# Mutating an antibody against a Hyphomicrobiales DNA-binding protein

The target is a DNA-binding protein from Hyphomicrobiales, possibly a single domain of it: MSKSATPLAGANGSGLPLAQDLMTGAPAIAAFMFGQDTETNRRRVYHAADKLGLPCFKLGGSLCARRSTILRWIEQQENAA

The starting antibody Fv, with each chain numbered sequentially: VH: QVQLQESGPGLVKPSETLSLTCTVSGFLSSLSQIHWVRQAPGKGLEWLGVIDLEGDTNYNTPFTSRLTISVDTSKNQFSLKLSSVTAADTAVYYCARQLVGAFSHWGQGTLVTVSS VL: EIVLTQSPDFQSVTPKEKVTITCRASQSAKWNLHWYQQKPDQSPKLLIKHIVYSSSGIPSRFSGSGSGTDFTLTINSLEAEDAATYYCQQNKNALWTFGQGTKLEIK

Here is the predicted structure of the unmutated complex.
């Protein structure tokens, strides 16, 4: 049984519901950012949160981030002179 | 703003080594990766390999014996060497910057022709 | 390795129509599926990242959707300038692969 009951659908200028945009835990964030959840990539997530300004927050002790917020942060890096 | 530019000889003889440089201007986060992608005339995009700022590489399987990618972080220069070329290696070669996921910035590409 | 198969390979289209391009992955790509536009004699340009997120400056007529192994790029009201080749690309499993491309031409 597929757990994806609602297909992802995006549009320029439209936001995703929080439930589809939120990542909980370093494993999910590592897979999103680096393509694969590995111990090394989880360490990179924690390093980025601690030292590089990756926009994360804690929820019940778990590191969390919104995909949209991380991608906006990346665009800021890409557009800096 | 991040900009990438490929440079190198446009003509290479068969059996020799194709050598290109990608020069990146602008800010490179420590999370950045630089990719090489090529496109034979009239064909699709073919990923060759990737390198991070620490010099760790990963190559597409068909190229593991012939491809070397390297970095000089002091100059923000990334090099590609492809040995033992044939006419099948004639293509436009691109470098592209990845920062979390997709290739957000691409060079203009440089055509390399392999011919006697 | 994840193979991406696009459909159609080629489509002749009329301005103002809705165009749908599909990309099917041989294994789940999860969130790591992206779309590029390449106009003749130009470098590829990122349109959509991570299935649904538009890249900066991309017209709102472009949108992405899908999940798992089935992904779609939609151009809601085609303009003449959208004549180009479109590629999907995945980066799951530390290997990057592209679909074979879908060429759109204007009638």
């Amino acid at each position: 049984m597929s757990k994806s009951a609602t297909p992802l659908a995006g549009a320029n200028g439209s936001g995703l519901p929080l439930a589809q945009d939120l990542m909980t835990g370093a494993p999910a964030i590592a897979a999103f950012m680096f393509g694969q959840d590995t111990e090394t990539n989880r360490r990179r997530v924690y390093h980025a949160a601690d030292k590089l300004g990756l926009p994360c927050f804690k929820l019940g002790g778990s590191l969390c981030a919104r995909r949209s917020t991380i991608l906006r942060w990346i665009e800021q890096q890409e557009n800096a002179a | 703003q991040v900009q990438l530019q490929e440079s190198g000889p446009g003509l290479v003889k068969p059996s020799e080594t194709l050598s290109l440089t990608c020069t990146v201007s602008g800010f490179l986060s420590s999370l950045s990766q630089i990719h090489w992608v090529r496109q034979a005339p009239g064909k699709g995009l073919e990923w060759l390999g990737v390198i991070d700022l620490e010099g760790d590489t990963n190559y597409n399987t068909p190229f593991t014996s012939r491809l070397t990618i390297s970095v000089d972080t002091s100059k923000n220069q990334f090099s590609l060497k492809l040995s033992s070329v044939t006419a099948a290696d004639t293509a436009v070669y691109y470098c592209a910057r990845q920062l979390v996921g997709a290739f957000s910035h691409w060079g203009q590409g440089t055509l390399v022709t392999v011919s006697s | 390795e994840i193979v991406l198969t696009q459909s159609p390979d080629f489509q002749s289209v009329t301005p103002k129509e809705k165009v749908t391009i599909t990309c099917r992955a041989s294994q789940s790509a999860k969130w790591n599926l992206h779309w590029y536009q390449q106009k003749p004699d130009q470098s590829p340009k990122l349109l959509i990242k991570h299935i649904v997120y538009s890249s900066s400056g991309i017209p709102s007529r472009f949108s992405g959707s899908g999940s798992g192994t089935d992904f779609t790029l939609t151009i809601n009201s085609l303009e003449a300038e959208d004549a180009a080749t479109y590629y999907c690309q995945q980066n799951k499993n530390a290997l990057w692969t592209f679909g074979q491309g879908t060429k759109l031409e204007i009638k």

The structures here are computed rather than measured, so read every effect on binding as a prediction.

What happens on changing heavy-chain glutamine 33 to phenylalanine? This CDR-H1 glutamine has no consistent contact with the target.

Prediction: The mutation is expected to enhance affinity. The new ring rests against target Phe34 and Arg44, probably covering surface that glutamine leaves unused. This variant becomes the parent.

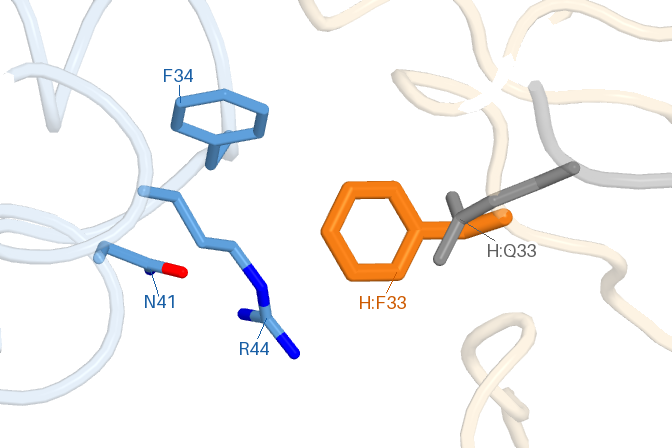
Heavy-chain glutamine 33 (gray) to phenylalanine (orange), with target Phe34, Asn41 and Arg44 in blue. These views use one predicted model apiece and draw its polar contacts as dashes; the text follows the consensus of the predictions, so the two can differ.

What about light-chain tyrosine 53 to arginine, in CDR-L2? The tyrosine lies against target Gly13, Leu16, Arg67, Ser68 and Leu71 and hydrogen-bonds to Asp21.

Prediction: The modelled interface deteriorates, so the parent stays. Arginine forms a salt bridge with target Glu75 but sits near the like-charged Arg72 and keeps only Leu71 of the old partners. Two hydrogen bonds to the target backbone also disappear. The ion pair apparently cannot repay these losses.

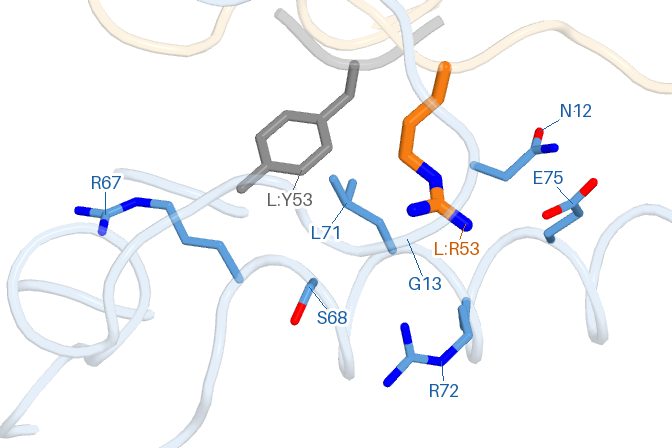
Light-chain tyrosine 53 to arginine, with target Leu71, Arg72 and Glu75.

How do light-chain tryptophan 31 to tyrosine and tyrosine 53 to alanine fare together? The CDR-L1 tryptophan touches target Gln20 and Arg67, while the tyrosine covers the patch around Leu16 and Leu71.

Prediction: The pair is computed to be unfavorable and is dropped. Tyr31 meets target Phe32 and Arg67, but Ala53 only grazes Leu71. Uncovering that patch is a plausible cost, though either mutation could contribute.

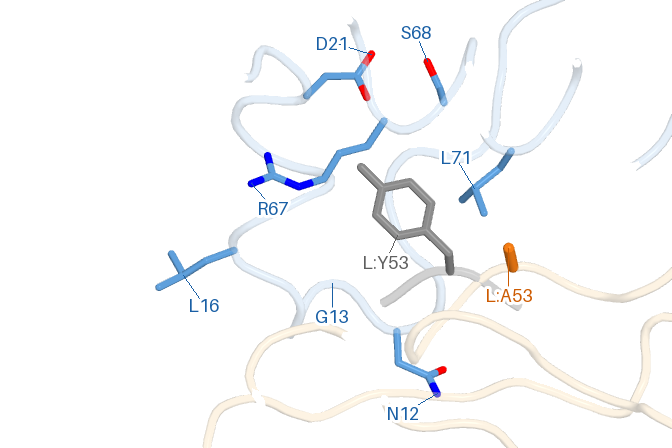
Light-chain tyrosine 53 to alanine, with target Leu16, Asp21, Arg67 and Leu71.

What does heavy-chain aspartate 52 to isoleucine do? This CDR-H2 aspartate forms a salt bridge with target Arg44.

Prediction: Predicted affinity falls, and the aspartate stays. Isoleucine hardly reaches target Arg44, and a hydrocarbon cannot balance its charge, which likely explains the loss.

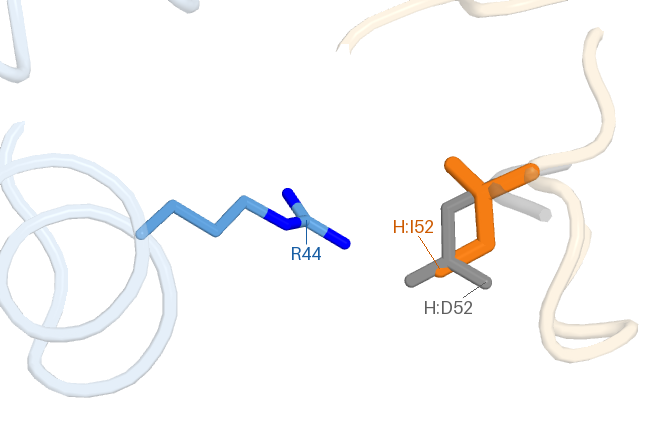
Heavy-chain aspartate 52 to isoleucine, with target Arg44.

What if heavy-chain phenylalanine 33 to valine accompanies leucine 99 to asparagine, in CDR-H3? The ring contacts target Phe34 and Arg44, and the leucine contacts Ile74 and Glu78.

Prediction: The predicted effect is strongly negative, and the parent is kept. Val33 has no lasting contact, while Asn99 retains only target Ile74. Both sites seem to give up nonpolar packing, but their shares of the loss cannot be separated.

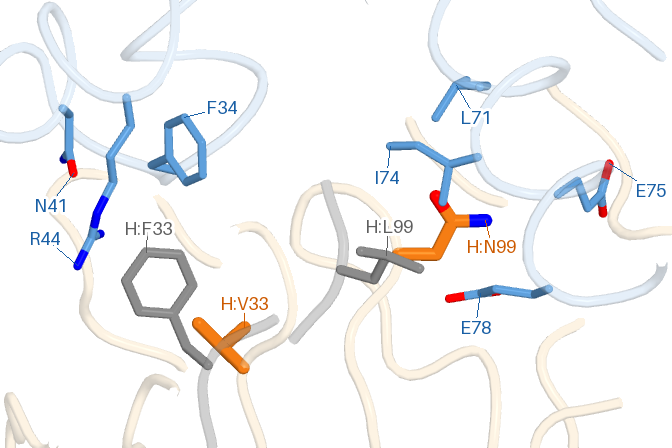
Heavy-chain phenylalanine 33 to valine and leucine 99 to asparagine, with target Phe34, Arg44, Ile74 and Glu78.

How about heavy-chain arginine 97 to asparagine? From CDR-H3, the arginine makes a salt bridge with target Glu78.

Prediction: Predicted affinity is about level, and the parent stays. Asparagine only brushes Glu78, while the backbone of light-chain Ser56 gains a hydrogen bond to target Glu75. That may compensate, or the bridge may be worth little.

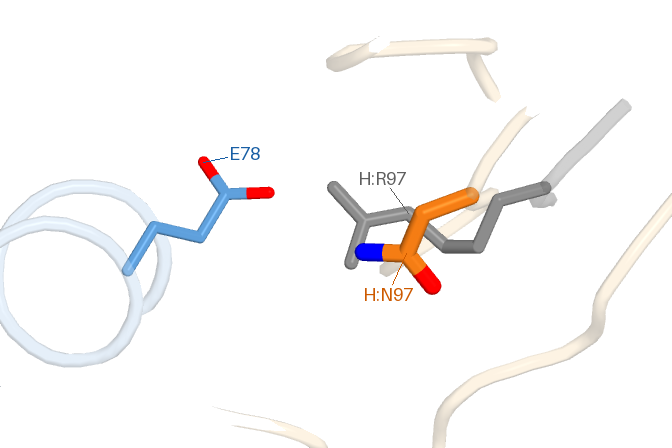
Heavy-chain arginine 97 to asparagine, with target Glu78.

What follows from light-chain asparagine 32 to phenylalanine? This CDR-L1 residue hydrogen-bonds to the backbone of target Ala31 and Gly35.

Prediction: The mutation is expected to reduce affinity sharply and is discarded. The ring leans on target Ala31 and Phe32 but cannot make the amide's bonds, and light-chain His50 loses its bond to the Phe32 backbone. Covering polar backbone groups without giving them partners is probably costly.

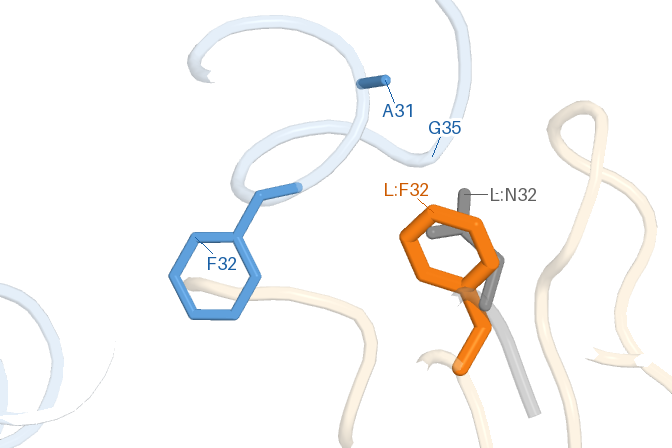
Light-chain asparagine 32 to phenylalanine, with target Ala31, Phe32 and Gly35.

What comes of heavy-chain leucine 99 to tyrosine plus light-chain tyrosine 53 to lysine? The leucine touches target Ile74 and Glu78, and the original tyrosine spans the Leu16 and Leu71 patch.

Prediction: The combination is computed to be unfavorable, leaving the parent in place. Tyr99 contacts target Gln77 and Glu78, while Lys53 touches Leu71 and pairs with Glu75. Both trade nonpolar partners for polar ones, plausibly a poor exchange.

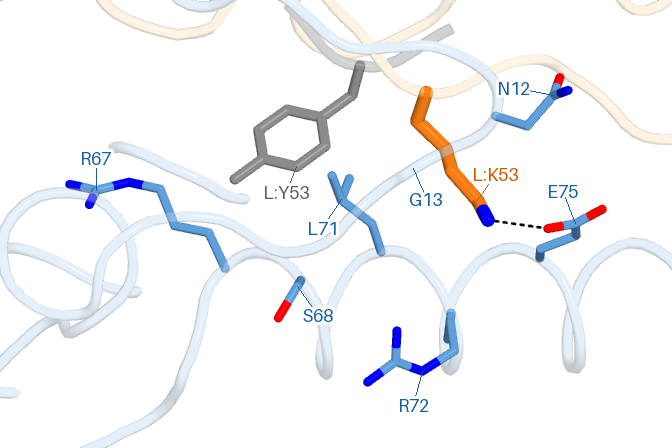
Light-chain tyrosine 53 to lysine, with target Leu71, Arg72 and Glu75.

What about heavy-chain serine 29 to leucine with light-chain valine 52 to asparagine? The CDR-H1 serine has no regular partner, while the CDR-L2 valine shares a backbone hydrogen bond with target Gly13.

Prediction: The modelled interface deteriorates badly, and neither mutation is kept. Leu29 finds no stable contact, and Asn52 skims target Pro7, Ser14 and Leu16. The antibody shifts, losing hydrogen bonds from light-chain Asn32, His50 and Tyr53. Either mutation might disturb how the loops sit.

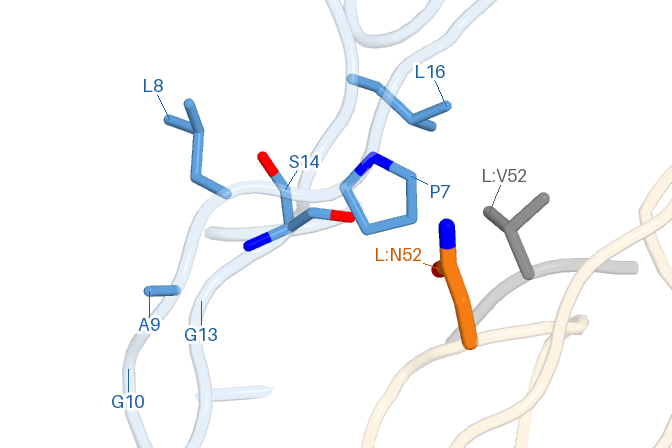
Light-chain valine 52 to asparagine, with target Pro7, Gly13, Ser14 and Leu16.

How does light-chain tyrosine 53 to phenylalanine fare alongside lysine 92 to serine, in CDR-L3? The tyrosine both covers its patch and bonds to target Asp21, whereas the lysine just grazes Gly35 and Gln36.

Prediction: Predicted affinity rises, making this the new parent. Phe53 keeps the ring's packing without the Asp21 bond, and Ser92 remains marginal. Light-chain Val52 now packs against target Gly13, though light-chain His50 loses its hydrogen bond. The hydroxyl looks dispensable, but neither mutation can be credited alone.

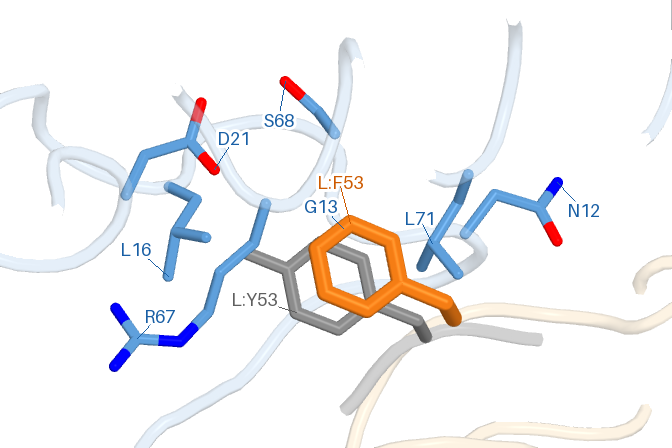
Light-chain tyrosine 53 to phenylalanine, with target Leu16, Asp21, Arg67 and Leu71.

What is the effect of light-chain isoleucine 51 to alanine? This CDR-L2 side chain rests on target Leu8.

Prediction: The predicted effect is negative, so isoleucine stays. Alanine makes no persistent contact, and other light-chain contacts with target Leu8, Gly13 and Gly35 vanish. The larger side chain may help support the surrounding loops.

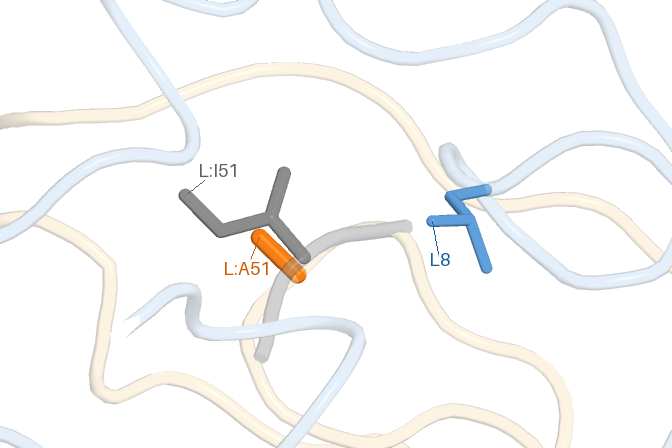
Light-chain isoleucine 51 to alanine, with target Leu8.

What happens with light-chain serine 54 to leucine, serine 55 to glutamate and asparagine 93 to alanine together? In CDR-L2, Ser54 hydrogen-bonds to target Asn12 and Ser55 has no settled contact. In CDR-L3, Asn93 brushes target Gly35 and Gln36.

Prediction: The trio is computed to be favorable and becomes the parent. Leu54 has no stable partner, Glu55 sits near the like-charged target Glu75, and Ala93 scarcely meets Gln36. Contacts with target Leu8 and Gly13 are lost too. These contacts do not explain the gain.

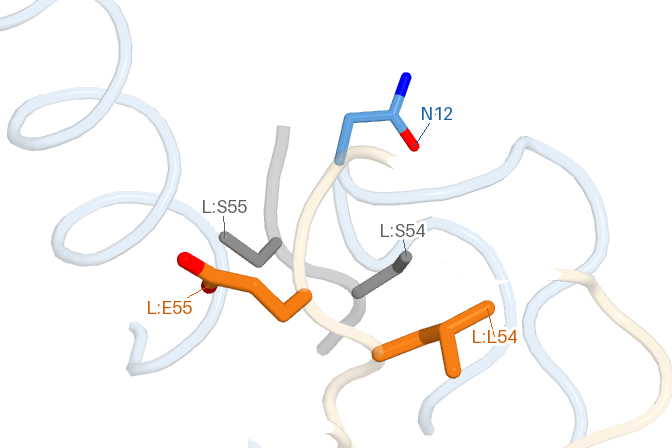
Light-chain serine 54 to leucine and serine 55 to glutamate, with target Asn12.

And heavy-chain leucine 28 to phenylalanine? The CDR-H1 leucine makes no sustained contact with the target.

Prediction: Affinity is expected to be essentially unchanged, and the parent stands. The ring does not engage the target either, which probably explains the indifference.

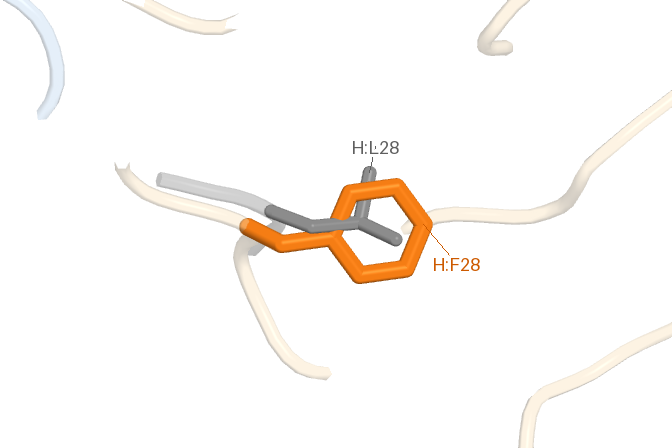
Heavy-chain leucine 28 to phenylalanine, with no target residue near enough to show.

What does light-chain alanine 94 to leucine bring? This CDR-L3 alanine lightly touches target Gln36.

Prediction: The predicted effect is roughly neutral, and the mutation is not adopted. Leucine sits more fully against Gln36, while contacts elsewhere come and go. A nonpolar group may gain little from this polar partner.

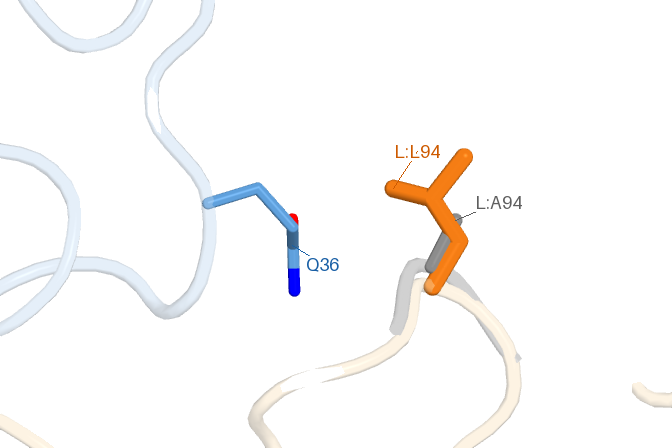
Light-chain alanine 94 to leucine, with target Gln36.

What if heavy-chain leucine 31 to tyrosine is paired with light-chain phenylalanine 53 to isoleucine? The CDR-H1 leucine nestles against target Phe34, Leu52 and Trp73, and the ring against Leu16, Arg67, Ser68 and Leu71.

Prediction: This variant is expected to reduce affinity and is set aside. Tyr31 swaps target Trp73 for Arg44, Ile53 holds only Leu71, and the binding position moves. New hydrogen bonds to the target backbone appear, but seemingly do not offset the lost packing and the loss of light-chain Asn32's bond to target Ala31.

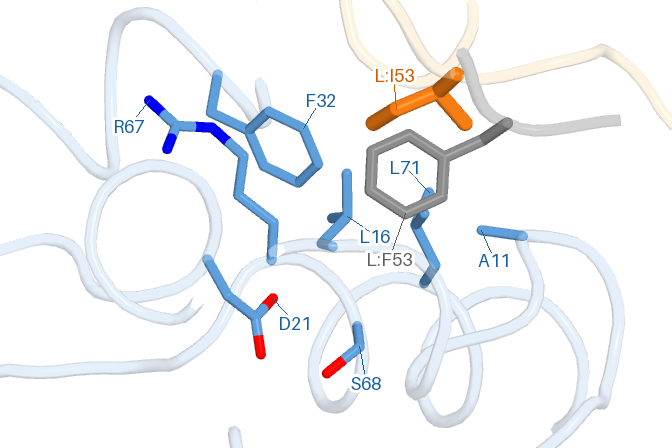
Light-chain phenylalanine 53 to isoleucine, with target Leu16, Arg67, Ser68 and Leu71.

How about light-chain tryptophan 31 to tyrosine with histidine 50 to tryptophan? Trp31 contacts target Leu16, Gln20 and Arg67, and the CDR-L2 histidine contacts Phe32 and Leu71.

Prediction: Predicted affinity falls steeply, so the parent remains. Tyr31 touches only target Leu8 and Trp50 only Phe32, while light-chain Asn32 loses both bonds to the target backbone. Extra bulk at position 50 may crowd the site, although neither mutation is tested alone.

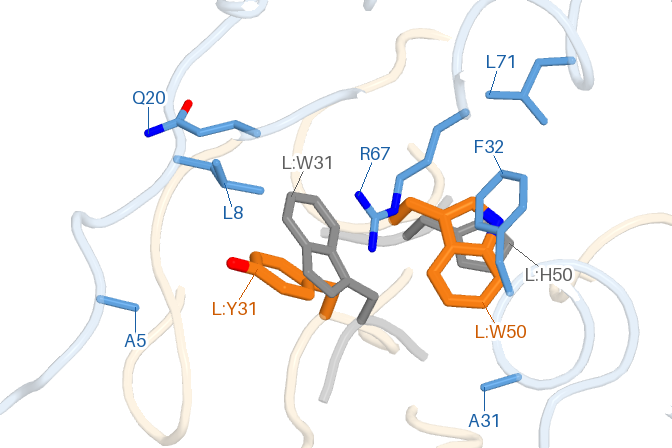
Light-chain tryptophan 31 to tyrosine and histidine 50 to tryptophan, with target Leu8, Phe32, Arg67 and Leu71.

What results from light-chain lysine 49 to leucine and phenylalanine 53 to tryptophan? The framework lysine lies against target Leu71, which the ring also touches along with Leu16, Arg67 and Ser68.

Prediction: The modelled interface deteriorates severely, and the variant is dropped. Leu49 keeps target Leu71, and Trp53 exchanges Arg67 for Gly13. The antibody repositions, separating light-chain Asn32 from its bond to target Ala31 and light-chain His50 from target Leu71. The larger ring, the missing charge or both could be responsible.

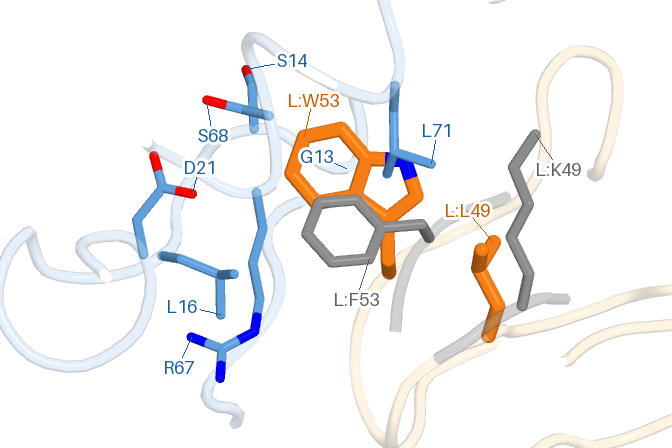
Light-chain lysine 49 to leucine and phenylalanine 53 to tryptophan, with target Gly13, Leu16, Arg67 and Leu71.

The best design carries heavy-chain Phe33 and light-chain Phe53, Leu54, Glu55, Ser92 and Ala93, and is predicted to be far better than the starting antibody.

Its sequence: VH: QVQLQESGPGLVKPSETLSLTCTVSGFLSSLSFIHWVRQAPGKGLEWLGVIDLEGDTNYNTPFTSRLTISVDTSKNQFSLKLSSVTAADTAVYYCARQLVGAFSHWGQGTLVTVSS VL: EIVLTQSPDFQSVTPKEKVTITCRASQSAKWNLHWYQQKPDQSPKLLIKHIVFLESGIPSRFSGSGSGTDFTLTINSLEAEDAATYYCQQNSAALWTFGQGTKLEIK

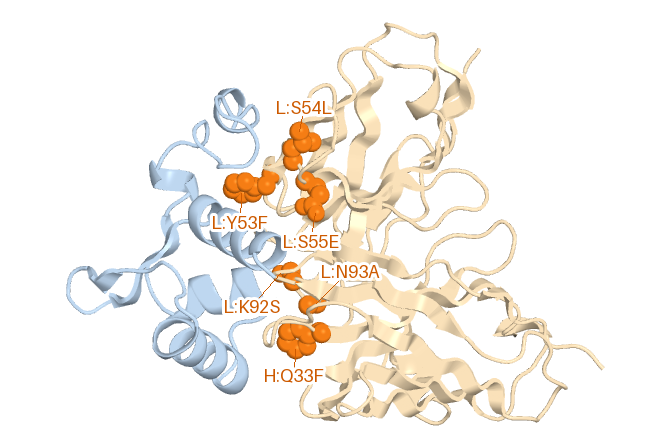
The final complex, with the target pale blue, the antibody pale orange and the mutated side chains as orange spheres.

On the heavy chain, the predictions favor an aromatic ring at position 33 against target Phe34 and Arg44, the only gain traced to a single mutation, and an acidic residue at 52 to pair with Arg44. Nonpolar heavy-chain Leu31, Leu99 and Val100 complete the modelled packing around target Met33, Phe34, Trp73 and Ile74.

On the light chain, they favor phenylalanine or tyrosine at 53 for the target's Leu16 and Leu71 patch, and a small hydrogen-bonding amide at 32. Every variant that loses Asn32's bond to target Ala31 is computed to be worse. They also favor keeping light-chain Ile51 and, on the weaker evidence of combined mutations, Trp31, Lys49, His50 and Val52.

The predictions argue against trading ring packing for salt bridges, shrinking well-packed nonpolar side chains, or adding bulk where the target backbone needs hydrogen bonds. Larger side chains at the margins, at heavy-chain 28 or light-chain 94, are expected to add little.